# Designing a minibinder against a GCN5 family acetyltransferase

A surface that mixes greasy side chains with polar groups poses a double problem: a binder must cover the former without stranding the latter, which give up water when buried. This site, on a GCN5 family acetyltransferase from Paenibacillus, set tyrosines and leucines beside arginine, asparagine and threonine.

The target, possibly one domain of the full protein: MSQKIIIREAENNDRDAIAEVILDAYHQYSEIMPEPLWLAYRKSLLESVHGDAPIMRIIAEIDKKIIGSALLFSSSETAYGKPELGIHSPILRLLAVSPSARGLGVATHLIHEAARRSRELGATTLNLHTSEMMASAIKLYYRLGFKRAYETDLMNGETLVQGFQLDLLTSVRTTAG

The starting binder, with 70 residues in three helices and a tail: EFDWEKVVEYYGGNPDDIREELKKRLEEYEERAERDDDDDDEEEARELRKILRVFERALVAFRFDDVQTD

Co-folded model of the target and the binder:
């Protein structure tokens, strides 16, 4: 039987489960760096999940188990600590899907809900950033109607981090890219 | 030789500060290896370079991250 994916806004008691999904998705880094460094990184990640900066946490459930999440922020200041990027519209961060639930369209459902919630907040765009190395994610964003927002590009060390923007005034289904 | 625990503790686990310390140490090892033609310093630089690359990618993924999608 196919399992039903339920998308909803997280409640406070969901935050530990959100942290687990994100840590599971990032587990690969624990195997390739010194343990003290990983523990510091893990601590920083957990502080981001449990902090007050997100304006909304969106989760995906299958059989009452949280298997995906995405966090929504109101600005580039609250999302990244970078007010100079000048983004004052919702930004999607920490999009994660449990390895066991991949291939089911969970990320697409989470992004669609993030767009819907952003429209309800009165926003005209939904924004995100990802590194140039994330080919699969970038392909997904183009497929969903995101376009490059070159003015928001930034460098993190030697890595180009590319800005993307979705126009919320048009239907995601009707935007060809 | 590199005391990861001390570095992490000194910076309170702050990833940006740790990254900058790693870059500083890498530059020091590279300068000593070139100046003194020292194989031990070159090996340390090589190992630190690998770790810094991984750390940078993890930090970018976390901070701006789209870890895994469909």
């Amino acid at each position: 039987m196919s399992q039903k994916i339920i998308i909803r806004e997280a409640e406070n008691n969901d935050r530990d489960a959100i942290a687990e999904v994100i840590l599971d998705a990032y587990h690969q880094y624990s195997e390739i760096m010194p343990e003290p460094l990983w523990l510091a990184y893990r601590k920083s990640l957990l502080e981001s999940v449990h902090g007050d900066a997100p304006i909304m946490r969106i989760i995906a459930e299958i059989d009452k188990k949280i298997i995906g999440s995405a966090l929504l922020f109101s600005s580039s200041e609250t999302a990244y600590g970078k007010p100079e990027l000048g983004i004052h519209s919702p930004i999607l961060r920490l999009l994660a899907v449990s390895p066991s639930a991949r291939g089911l369209g969970v990320a697409t459902h989470l992004i669609h809900e993030a767009a819907r919630r952003s429209r309800e907040l009165g926003a005209t765009t939904l924004n995100l950033h990802t590194s140039e190395m994330m080919a699969s994610a970038i392909k997904l964003y183009y497929r969903l109607g995101f376009k490059r927002a070159y003015e928001t590009d930034l460098m993190n060390g030697e890595t180009l981090v590319q800005g993307f923007q979705l126009d919320l005034l048009t239907s995601v289904r009707t935007t060809a890219g | 030789e590199f005391d990861w625990e001390k570095v992490v503790e000194y910076y309170g686990g702050n990833p940006d500060d740790i990254r900058e310390e790693l870059k500083k140490r890498l530059e020091e090892y590279e300068e000593r290896a070139e100046r003194d033609d020292d194989d031990d310093d070159e090996e340390e630089a090589r190992e630190l370079r690998k770790i810094l690359r991984v750390f940078e990618r993890a930090l970018v993924a976390f901070r701006f991250d789209d870890v895994q999608t469909d």

All structures and effects below were predicted from a model, and none was verified by experiment. Each round mutated the baseline, the best binder so far.

## Round 1: F62V

In the binder's third helix, F62 lay against target Y26, Y41 and L45, its backbone hydrogen-bonded to target R93. F62V was probably indistinguishable from the baseline and was not kept. The valine could not be placed reliably, so the tie said little about whether the ring was dispensable.

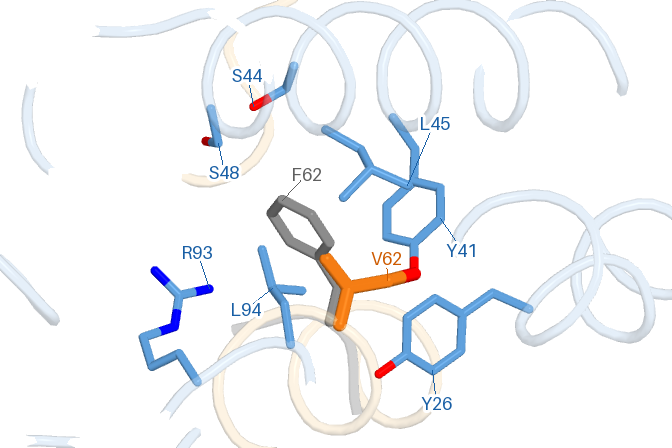
F62V near target Y26, Y41, L45 and R93, with the old side chain gray, the new one orange and target residues blue. Dashes in these pictures mark polar contacts in a single prediction; the discussion ignores those that don't recur across predictions.

## Round 2: E56M+A58R

Also in the third helix, E56 grazed target N156 and G157, while A58 sat against target Y29 and Y41, with a backbone hydrogen bond to Y41. Following E56M+A58R, the complex was predicted to be less stable, and the pair was dropped. Neither new residue had a trustworthy position. Arginine's charge may have suited the aromatic patch poorly, but the mutations were not tested separately.

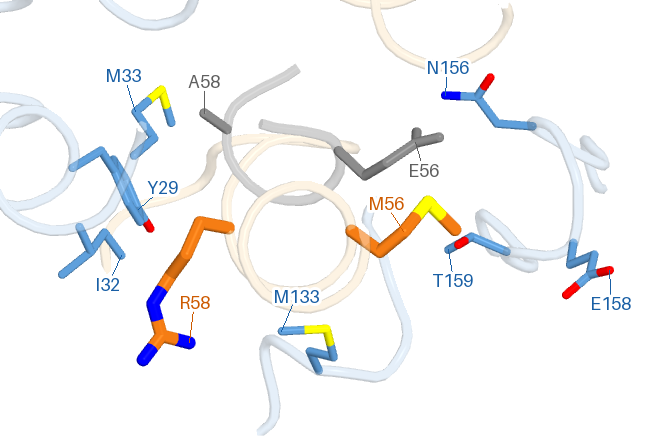
E56M+A58R near target Y29, I32, M33, N156 and T159.

## Round 3: E5D

E5, in the binder's first helix, rested on target P36. E5D left predicted binding as it was, and the baseline stood. The shorter aspartate hardly reached the proline, suggesting that this contact contributed little.

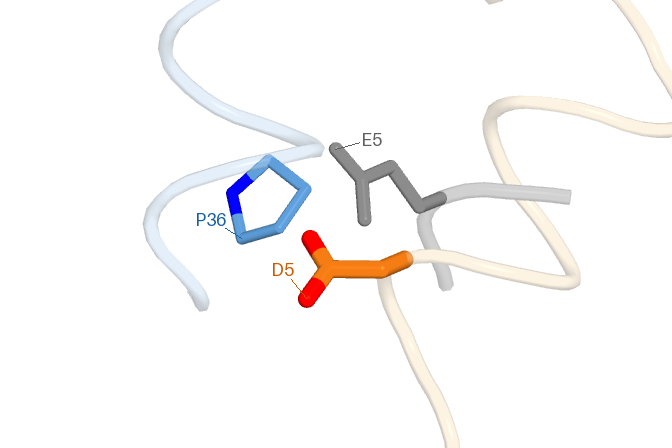
E5D beside target P36.

## Round 4: D70K

The binder's last residue, D70, touched target G105 and hydrogen-bonded to its backbone and to target T108. D70K probably bound no differently and was set aside. Lysine only brushed target R102 and S136. Hydrogen bonds at an exposed chain end compete with water, which may explain why they were so cheaply lost.

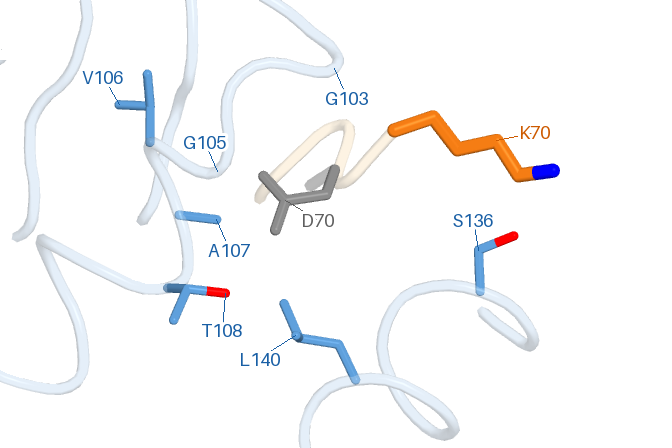
D70K near target G105, T108 and S136.

## Round 5: V67L

V67, in the binder's tail, contacted target A25 and Y26. Following V67L, the modelled complex was about equally stable, so valine stayed. Leucine kept target Y26 and exchanged A25 for A96, apparently trading one small hydrophobic contact for another.

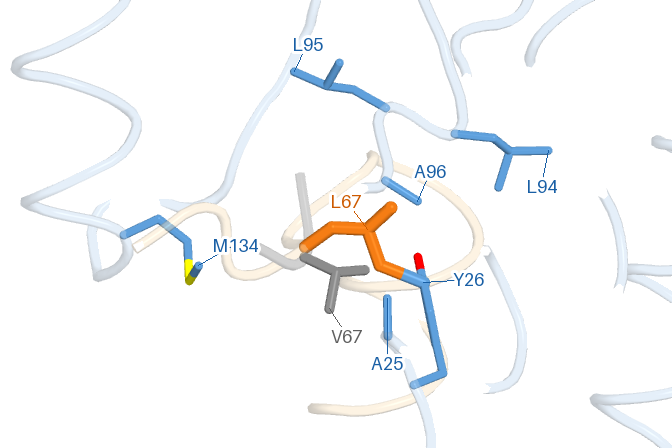
V67L near target A25, Y26 and A96.

## Round 6: R63Y

R63, late in the binder's third helix, made a backbone hydrogen bond to target R93. R63Y did little to predicted binding and was not adopted. Tyrosine merely skimmed target Y80 and R93, seemingly finding no snug place for its ring.

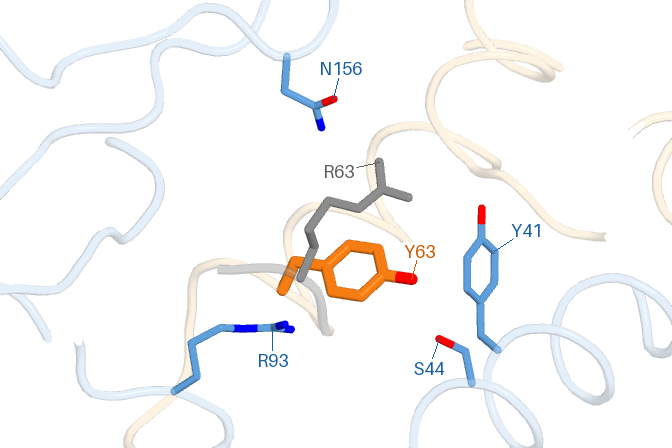
R63Y near target R93 and N156.

## Round 7: V8E

V8, in the binder's first helix, leaned on target P36 and L37. V8E came out probably level with the baseline, which was retained. Glutamate is an awkward partner for nonpolar residues, but its placement was too uncertain to show how it was accommodated.

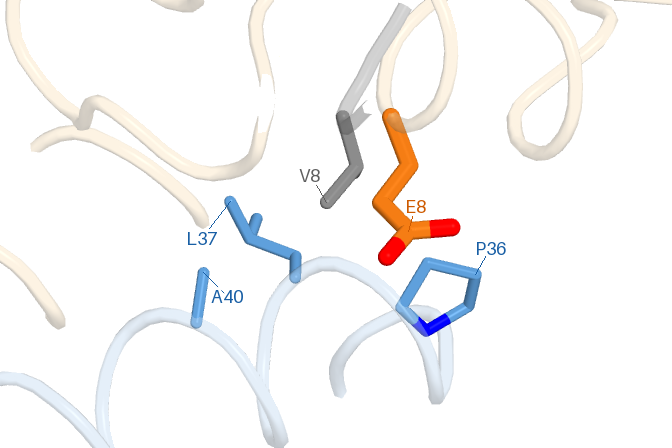
V8E near target P36, L37 and A40.

## Round 8: A58I

A58 offered only a methyl side chain to target Y29 and Y41. With A58I, computed stability was essentially unchanged, and alanine remained. Isoleucine additionally reached target M33 and W38 but lost the backbone hydrogen bond to Y41. Binder D65 also gained hydrogen bonds to target H129, T130 and Y141. The extra contacts brought no net benefit, perhaps because fitting the bulk carried a cost.

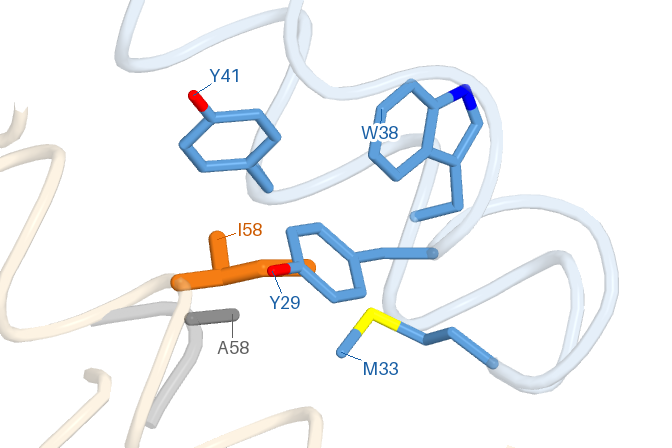
A58I among target Y29, M33, W38 and Y41.

## Round 9: D65G

D65, where the binder's tail left the third helix, scarcely touched target Y26. D65G strengthened predicted binding and became the baseline. Glycine itself only grazed target Y26, R93, L94 and L95. Elsewhere, binder R57 met target M133, binder D66 met target M134, and the backbone of binder Q68 hydrogen-bonded to target R102. Removing a poorly engaged charge and freeing the backbone probably let the tail settle.

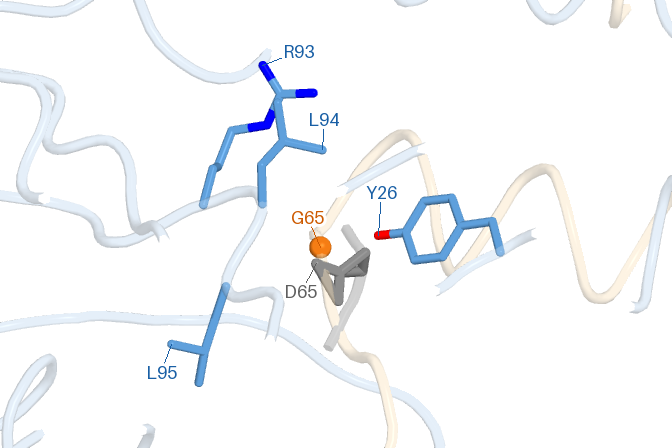
D65G near target Y26, R93, L94 and L95.

## Round 10: D66G

The next tail residue, D66, now lay against target M134. D66G was probably no tighter or looser than the baseline and was not carried forward. Glycine made a backbone hydrogen bond to target Y26, while binder F55 and L59 lost contact with target Y41, and binder F62 with target W38. The gain and losses may have cancelled.

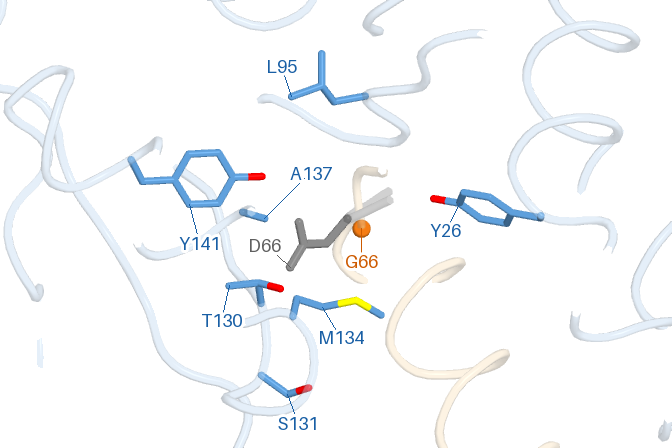
D66G near target Y26 and M134.

## Round 11: R63Y

In the baseline carrying G65, R63 hydrogen-bonded to target N156 and, through its backbone, to target R93. Following R63Y, the complex was predicted to be more stable, and the mutation was kept.

Tyrosine retained only the backbone bond. Binder R19 took up contact and a hydrogen bond with target N156, and binder W4 reached target L37. Binder F55, V60 and F62 lost touch with target Y41, T159 and Y26, respectively. These exchanges did not clearly explain the gain. Since the same mutation had tied in round 6, its value apparently depended on the arrangement that followed D65G.

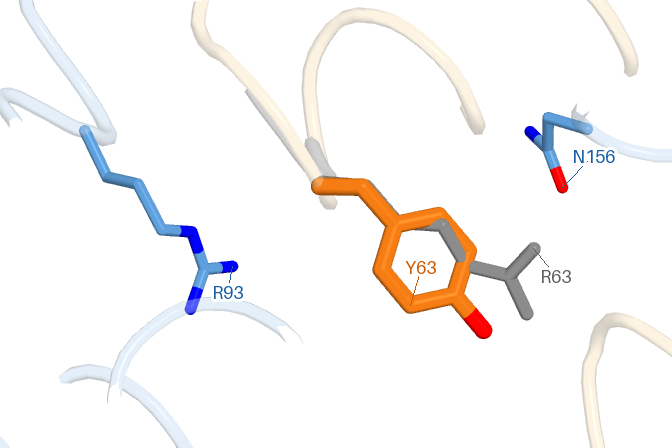
R63Y beside target R93 and N156.

## Round 12: V67A

Binder V67 by now rested on target L95 and A137. V67A left expected binding much the same, so the baseline held. Alanine kept both contacts and added target Y141. Binder Q68 gained a hydrogen bond to target R102, while binder D70 left target G105. Together with round 5, this suggested a position fairly indifferent to aliphatic size.

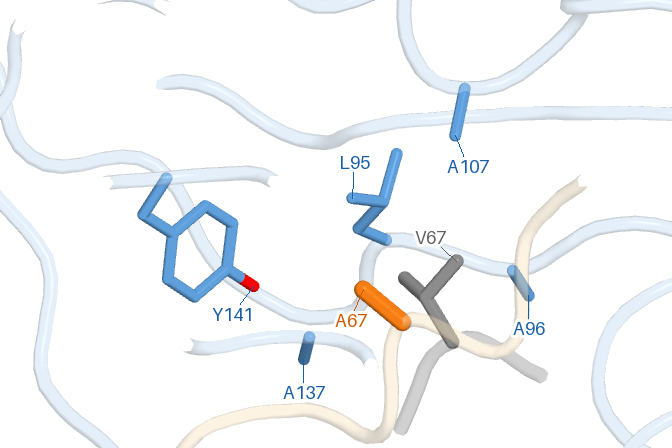
V67A near target L95, A137 and Y141.

## Round 13: V60E+F64Y

In the binder's third helix, V60 touched target S131 and M134, and F64 lay against target Y80, H129 and V161. V60E+F64Y was probably tighter than the baseline and replaced it.

Glutamate contacted target N156 and T159, hydrogen-bonding to the threonine. Tyrosine preserved the ring's contacts and added target L154, while binder R57 let go of target M133 and M134. A hydroxyl partner for the carboxylate and broader aromatic packing could each have helped, but neither mutation was tried alone.

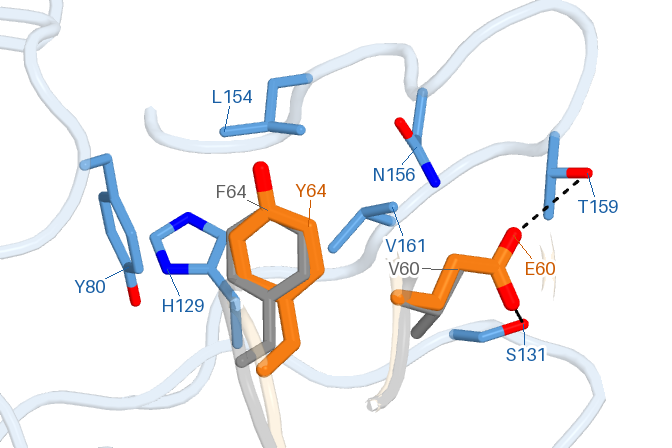
V60E+F64Y near target Y80, H129, L154, N156, T159 and V161.

## Round 14: P15L

P15, in the binder's second helix, touched target S44. Following P15L, the modelled complex was more stable, and this became the baseline. Leucine spanned target A40, Y41 and S44, although binder E60 lost its packing against target N156. The longer nonpolar side chain likely covered helix surface that proline's compact ring could not reach.

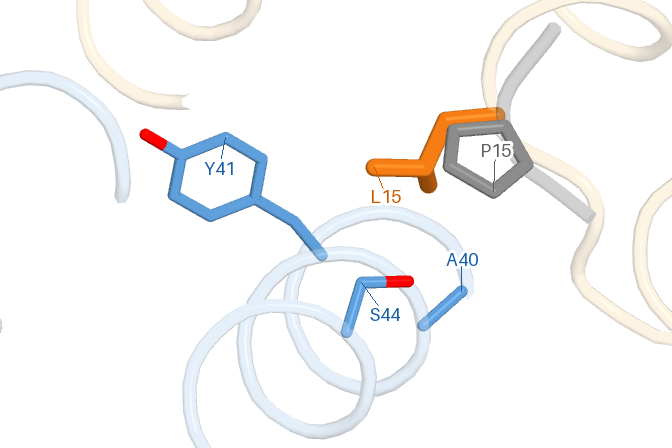
P15L beside target A40, Y41 and S44.

## Round 15: W4L+A58L

W4, in the binder's first helix, covered target P34, P36 and L37, while A58 still sat against target Y29 and Y41. W4L+A58L weakened predicted binding and was discarded.

L4 kept the same partners with a smaller side chain. L58 added target M33 and W38 but lost the backbone hydrogen bond to Y41. Hydrogen bonds from binder E60 to target T159 and binder A61 to target Y26 also vanished, though binder G12 and G13 gained backbone bonds to target K43 and S44. Bulk at position 58 may have shifted the helix, but isoleucine had been tolerated there, and losing tryptophan could equally have been responsible.

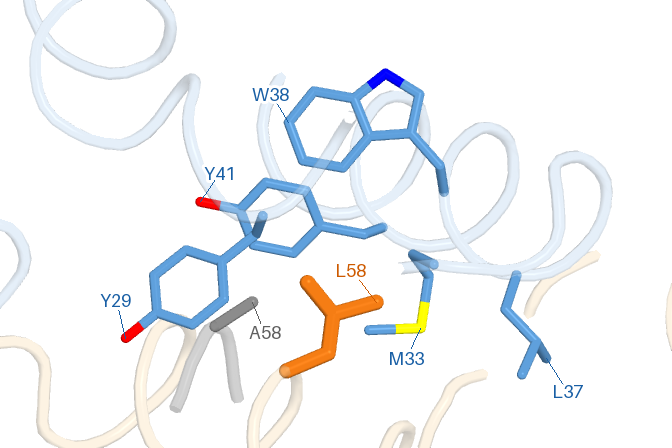
A58L among target Y29, M33, W38 and Y41.

## What the predictions favored

The best design came from round 14 and carried P15L+V60E+R63Y+F64Y+D65G. It was predicted to bind far better than the start, with a confidently modelled interface.

Its sequence: EFDWEKVVEYYGGNLDDIREELKKRLEEYEERAERDDDDDDEEEARELRKILRVFERALEAFYYGDVQTD

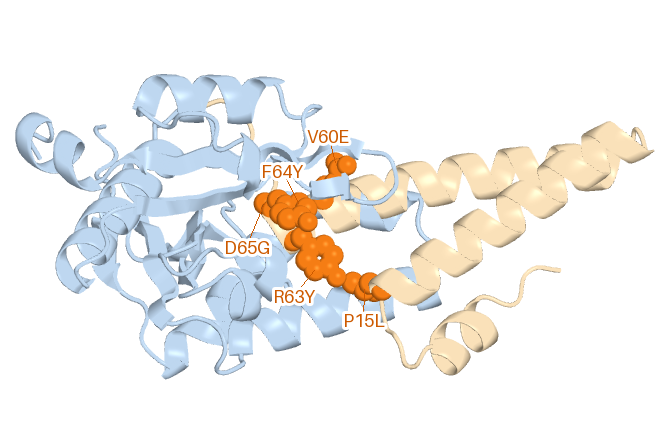
The final complex, with the target pale blue, the binder pale orange and side chains that differ from the start as orange spheres.

The predictions favored nonpolar coverage of the target's helices. Binder W4, I51 and F55 covered target M33, P34, P36 and L37 between them. Binder L15 and F62 both met target Y41 and S44, with F62 extending to L45 and S48. Alanine sufficed at binder position 58, between target Y29 and Y41.

Toward the target's strands, the favored design combined an aromatic ring with polar partners: binder Y64 against target Y80, H129 and V161, binder E60 hydrogen-bonded to target S131 and T159, and binder R19 to target N156. The backbones of binder F62 and Y63 held target R93. Glycine was preferred to aspartate at binder position 65, and tyrosine at 63 helped only with that glycine present.

The changes tried at binder positions 5, 66, 67 and 70 made little predicted difference. The main thing to avoid was enlarging position 58, which always cost its backbone hydrogen bond or left the pose uncertain, and never improved a prediction. The two setbacks paired such an enlargement with E56M or W4L, so those mutations also warranted caution.